# Editing a minibinder against an ESAT-6-like protein

The target is an ESAT-6-like protein from Mycobacteriaceae.

Target sequence: MSLRVTADELEQHAVFADSVANQLIDRHMKLAGRMTDLLSSGWTGAGADACQAAWDEWNEGFRLMIQGLTDEAQALQLASTAYRNSDTDAATRLHDAGTQL

Starting binder, the first parent: SKKEKLYKRLQGVLLKGGKAFKFIKKHPDDKDDVDFDDLDEFFEELFEDDDDDDEDDDDGPSPDDITKRIEFAEKRLDKLEKMFDLLEKQLKK

None of these binders has been made or tested, so all structures and binding effects are predictions.

1. What happens with Y to R at position 7, F to M at 21 and E to V at 55? The variant is a far poorer predicted binder. Binder Y7 rests on target L38 and W43, and binder F21 on target W58, G61, F62 and M65. Neither replacement holds a contact, loop position 55 has none either way, and the binder shifts. Losing the aromatic rings may unseat helix 1.

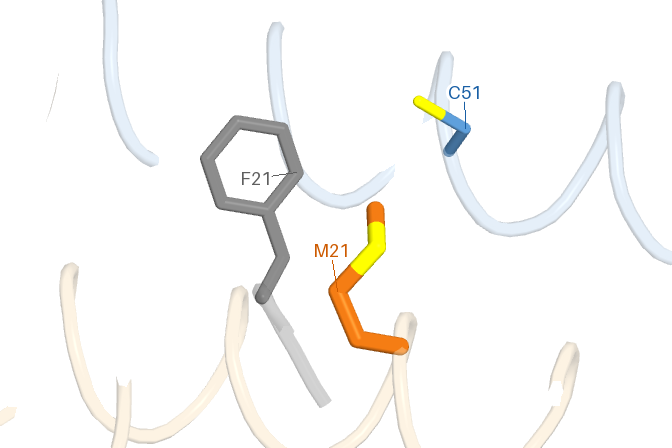
F to M at position 21 near target C51, with the old binder overlaid on the new pose (old side chain gray, new orange, target blue). These views use one predicted model apiece and draw its polar contacts as dashes; the text follows the consensus of the predictions, so the two can differ.

2. How do I to L at position 66, L to E at 77 and E to I at 88 fare? They are expected to hurt greatly. Binder L66 gains contacts, but position 77 keeps only target L24, losing R27, W58 and F62. Binder I88 cannot form the salt bridge to target R34. A carboxylate at 77 probably suits those largely hydrophobic surroundings poorly.

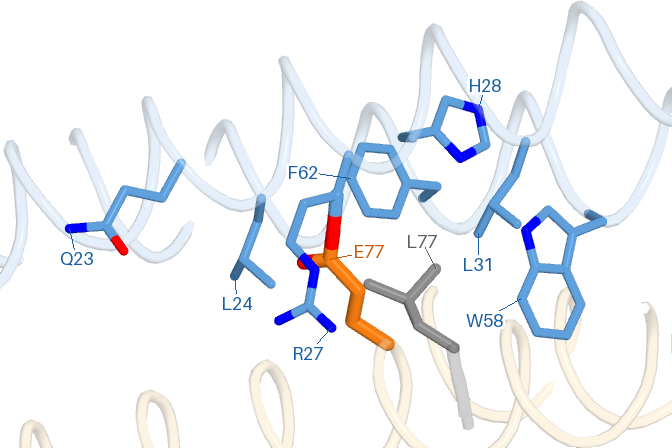
L to E at position 77, with target L24, R27, W58 and F62.

3. What of Y to K at position 7, E to M at 45 and D to W at 85? These are predicted to impair binding severely. Parent Y7 touches target L38 and W43, parent D85 pairs with target R34, and position 45 has no lasting contact. The variant cannot be placed reliably, so its contacts offer no explanation.

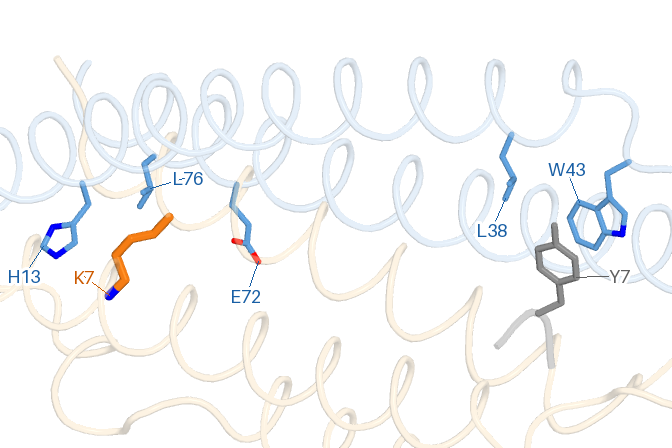
Y to K at position 7, overlaid on the parent's pose, with target L38 and W43.

4. What follows from Q to I at position 11, D to L at 49 and I to F at 70? Binding is predicted to improve, and this variant becomes the parent. Binder I11 keeps target A50 and adds C51, while binder F70 keeps target V20 and trades F16 and L69 for L24. Position 49 stays off the interface, and binder E74 gains a salt bridge to target R27. Better hydrophobic packing is plausible, though no edit is isolated.

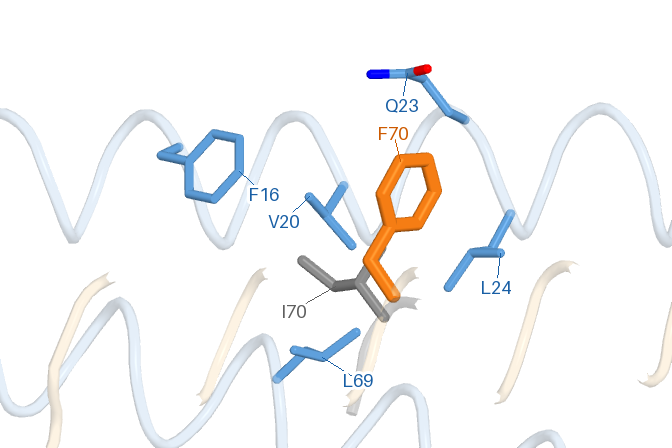
I to F at position 70, with target F16, V20, L24 and L69.

5. How does the parent take L to V at position 77, L to G at 80 and F to Y at 84? The edits are predicted to be very damaging. Binder V77 loses target L31 and W58, and binder G80 only grazes target W58. Binder Y84 adds a hydrogen bond to the backbone of target R34, apparently too little compensation. Glycine may also loosen helix 3.

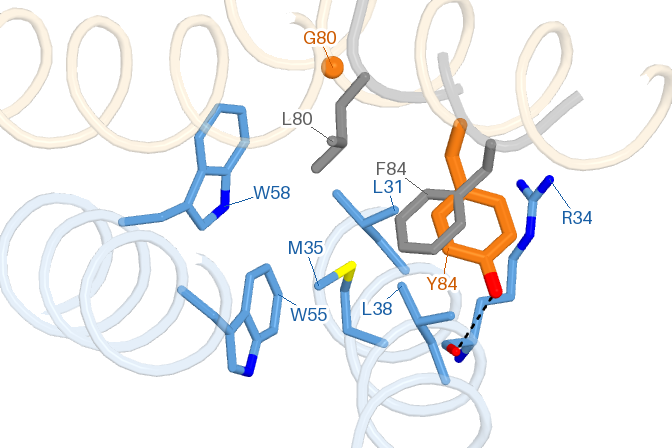
F to Y at position 84 and L to G at 80, with target L31, R34, M35 and W58.

6. What about Y to R at position 7, F to D at 84 and D to S at 85? A much weaker binder is expected. No dependable placement emerges, leaving only the parent as a guide: its F84 covers target L31, R34, M35 and L38, and its D85 pairs with target R34. Aspartate probably covers that patch poorly, and serine lacks the pairing charge.

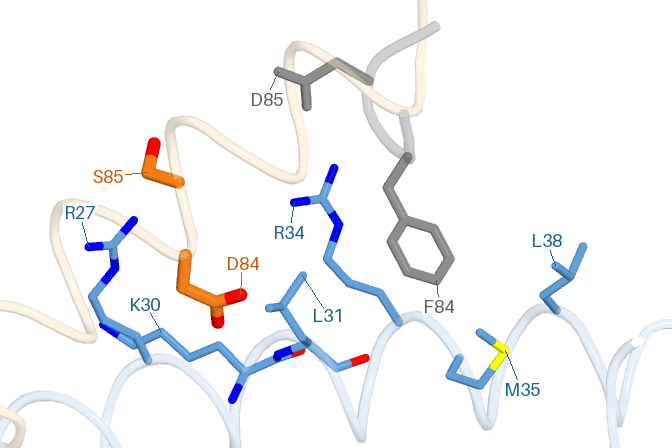
F to D at position 84 and D to S at 85, overlaid on the parent's pose, with target L31, R34, M35 and L38.

7. What do Y to R at position 7, E to Q at 74 and F to L at 84 do? They are expected to help, and all pass into the new parent. Binder R7 still touches target W43. Binder Q74 swaps a salt bridge with target R27 for a hydrogen bond and reaches target L24. Binder L84 keeps target L31, R34 and M35, while binder E81 gains a salt bridge to target R34. The credit cannot be divided, but R7 evidently need not be ruinous, despite variants 1 and 6.

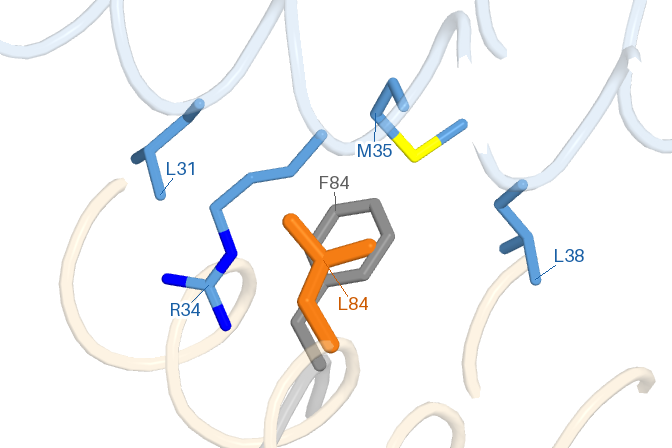
F to L at position 84, with target L31, R34, M35 and L38.

8. Do P to R at position 28, R to Q at 69 and A to L at 73 help or hurt? They are expected to hurt badly. Binder Q69 touches target L69 but forfeits the salt bridge to E72. Binder L73 meets the same target residues as alanine, L24 and M65, so its bulk may crowd them. Loop position 28 remains out of contact.

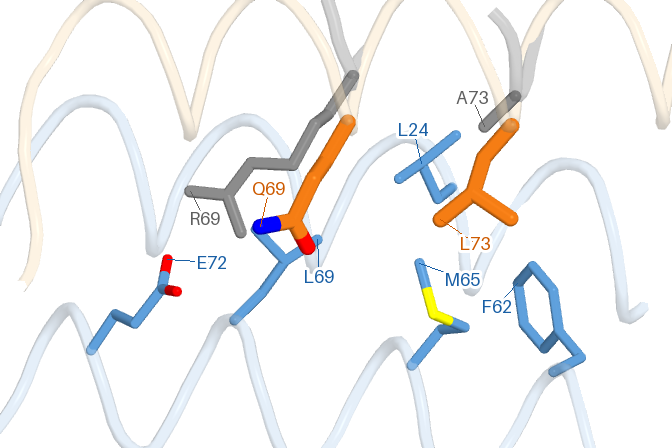
A to L at position 73 and R to Q at 69, with target L24, M65, L69 and E72.

9. What comes of K to N at position 22, E to A at 88 and L to I at 91? The result is a poorer predicted binder. Position 22 loses its salt bridges to target E57 and E60, positions 81 and 88 lose theirs to target R34, and 91 no longer brushes target L38. Reduced charge pairing is the likely cost.

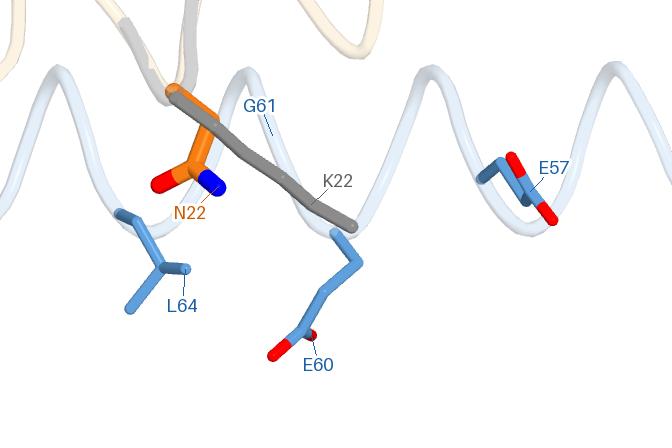
K to N at position 22, with target E57, E60, G61 and L64.

10. How do F to I at position 70, Q to E at 74 and L to I at 80 compare with the parent? They are predicted to impair binding sharply. The binder moves: its I70 returns to target F16, V20 and L69, its E74 only skims target V20, L24 and R27, and its I80 misses target M35. Isoleucine branches nearer the backbone than leucine and may fit poorly at 80, though the two reversions could also contribute.

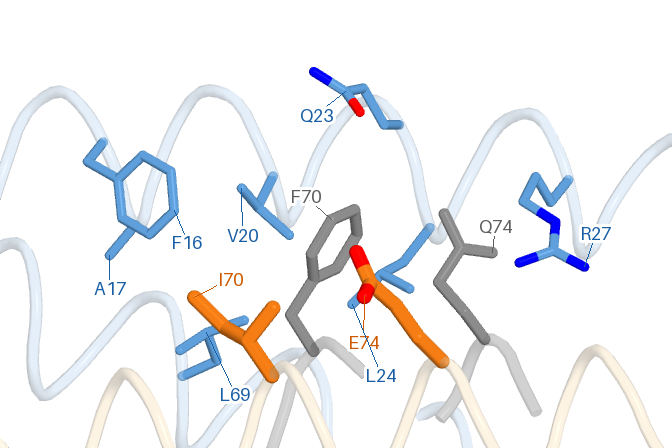
F to I at position 70 and Q to E at 74, with target F16, V20, L24 and R27.

11. What is the effect of L to F at position 84, D to P at 85 and E to A at 88? This is expected to be a far weaker binder. Binder F84 keeps leucine's partners, but positions 81, 85 and 88 all lose their salt bridges to target R34. Proline, lacking a backbone amide hydrogen, probably also disturbs helix 3.

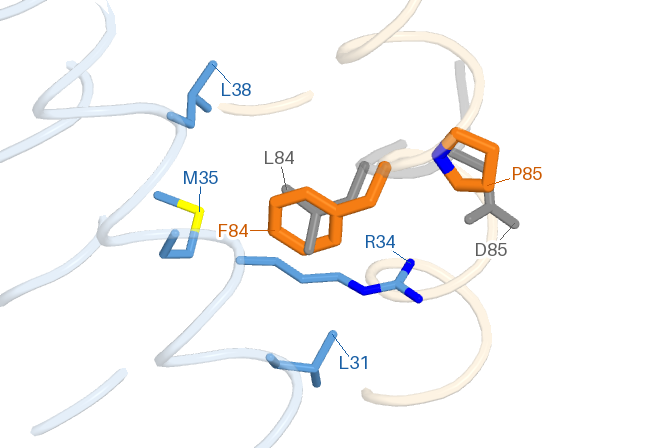
L to F at position 84 and D to P at 85, with target L31, R34 and M35.

12. Where do R to L at position 7, L to D at 14 and F to Y at 21 lead? They are predicted to be highly damaging. All three positions leave the target as the binder repositions. Parent L14 lies against target A54, W55 and W58, where burying an aspartate would probably be costly.

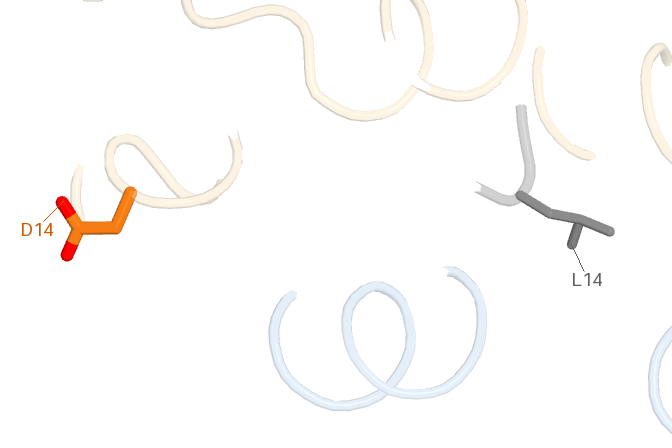
L to D at position 14, with the old binder overlaid on the new pose and no target residue near enough to draw.

13. What happens with G to A at position 18, F to Y at 21 and L to E at 80? Predicted binding is greatly impaired. Binder A18 settles against target E57 and W58, and binder Y21 retains phenylalanine's partners. Binder E80 loses target M35 and remains beside L31 and W58, making a charge in this nonpolar patch the main suspect.

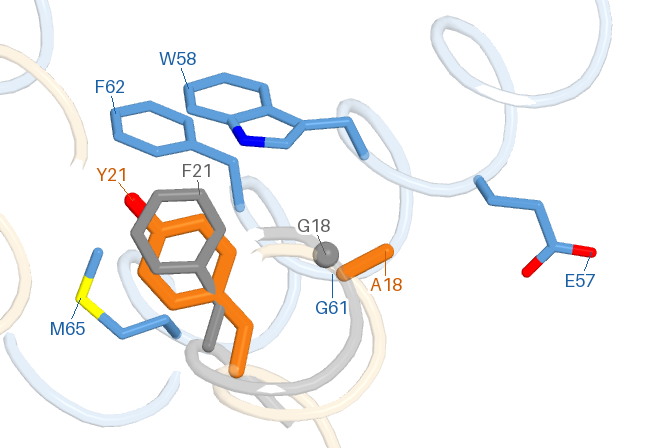
F to Y at position 21 and G to A at 18, with target E57, W58, F62 and M65.

14. How do T to S at position 67, L to S at 77 and L to I at 80 fare? They give a much poorer predicted binder, which sits differently. Binder S67 loses a faint touch on target F16, binder S77 gives up target R27, L31 and W58, and binder I80 moves to target L24, F62 and M65. Serine is probably too small and polar to anchor position 77.

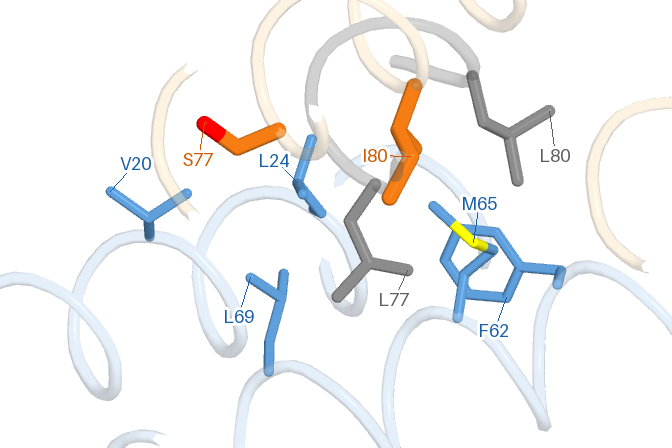
L to I at position 80 and L to S at 77, with the old binder overlaid on the new pose near target L24, F62 and M65.

15. What of L to I at position 14, L to P at 15 and L to R at 80? These are expected to hurt severely. The binder shifts, positions 14 and 15 release target A54 and its neighbors, and binder R80 retains only target W58. Proline may distort helix 1, while arginine brings charge to a hydrophobic site.

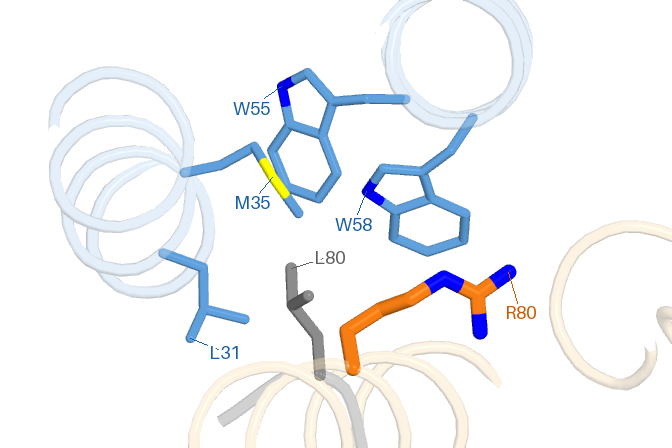
L to R at position 80, with target L31, M35, W55 and W58.

16. What do L to M at position 15, L to I at 80 and L to F at 87 bring? A far weaker binder is expected. Binder M15 keeps target A54 and E57, and binder F87 engages target L38 more fully, but binder I80 loses target L31 and M35. Every edit preserves hydrophobicity, which suggests that shape matters, perhaps most at 80.

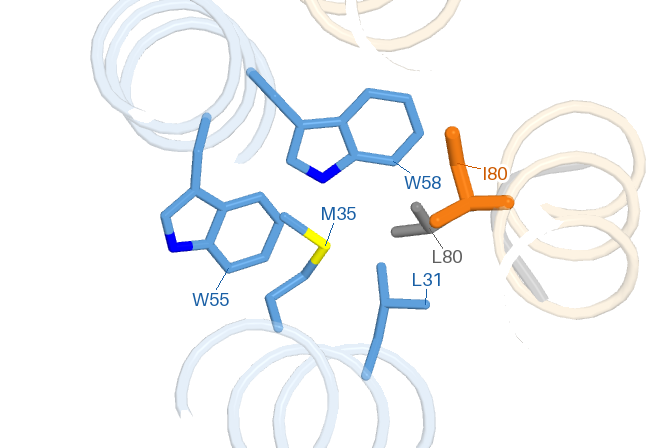
L to I at position 80, with target L31, M35, W55 and W58.

17. How does the parent take R to K at position 7, E to R at 81 and D to E at 85? The combination is predicted to be very damaging. Binder K7 keeps target W43, but positions 81 and 85 lose their salt bridges. Binder R81 lies near the likewise positive target R27, and repulsion may explain why the binder moves.

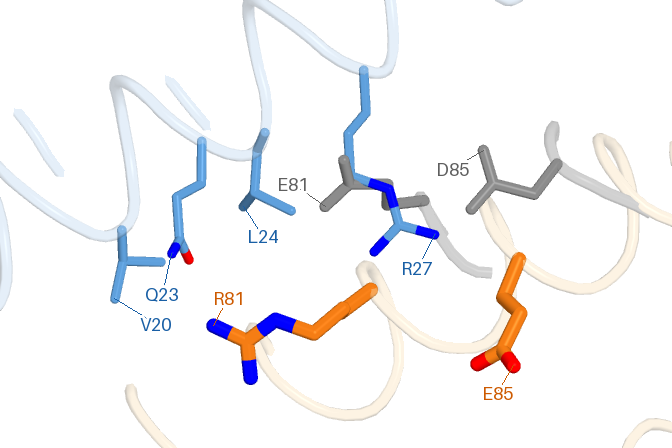
E to R at position 81 and D to E at 85, with the old binder overlaid on the new pose near target L24 and R27.

18. What follows from L to D at position 14, F to L at 21 and F to L at 70? The edits are predicted to impair binding heavily. Binder L70 still meets target V20 and L24, but positions 14 and 21 leave the surface around target W58 as the binder shifts. As in variant 12, aspartate at 14 is a plausible cause.

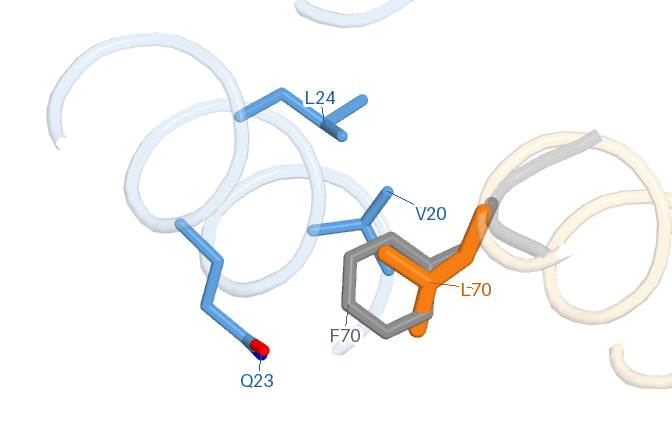
F to L at position 70, with target V20, Q23 and L24.

19. What comes of I to T at position 11, F to Y at 21 and D to Y at 85? This is a far poorer predicted binder. Binder T11 and Y21 hold no lasting contact, and binder Y85 merely brushes target R34 in place of a salt bridge. Added polarity may loosen helix 1, although Y21 keeps its contacts in variant 13.

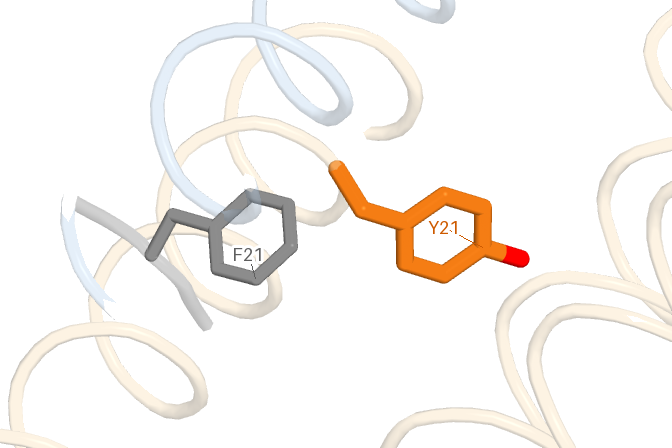
F to Y at position 21, with the old binder overlaid on the new pose and no target residue near enough to draw.

The best design is variant 7, a far better predicted binder than the start. It carries Y to R at position 7, Q to I at 11, D to L at 49, I to F at 70, E to Q at 74 and F to L at 84.

Final sequence: SKKEKLRKRLIGVLLKGGKAFKFIKKHPDDKDDVDFDDLDEFFEELFELDDDDDEDDDDGPSPDDITKRFEFAQKRLDKLEKMLDLLEKQLKK

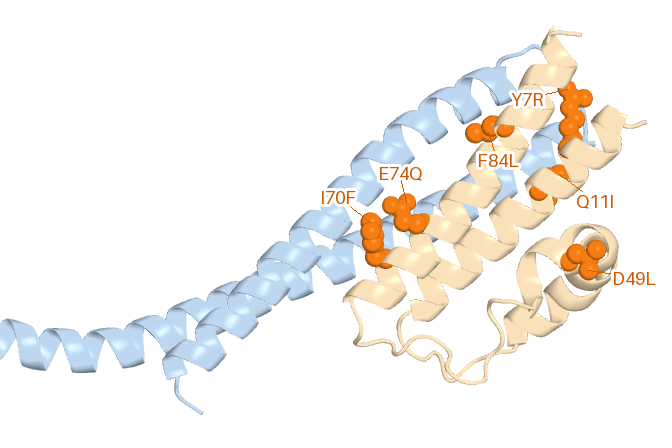
The final complex, with the target pale blue, the binder pale orange and side chains that differ from the start as orange spheres.

The predictions favor hydrophobic faces on binder helices 1 and 3, meeting around target W58. Because edits always come in groups, each preference is an inference. On helix 1, they favor I11 against target A50 and C51, leucines at 14 and 15 around target A54, and F21 against target W58, F62 and M65. On helix 3, they favor F70, a small A73 and a neutral, polar Q74 near target L24, followed by leucines at 77, 80 and 84 around target L31.

At the edges, the predictions favor complementary charges: binder K22 for target E57 and E60, binder R69 for target E72, and acidic side chains at binder 78, 81, 85 and 88 for target R27 and R34. They disfavor charge at binder 14, 77 or 80, smaller or β-branched replacements at 77 and 80, a positive side chain at 81, and proline within either contacting helix.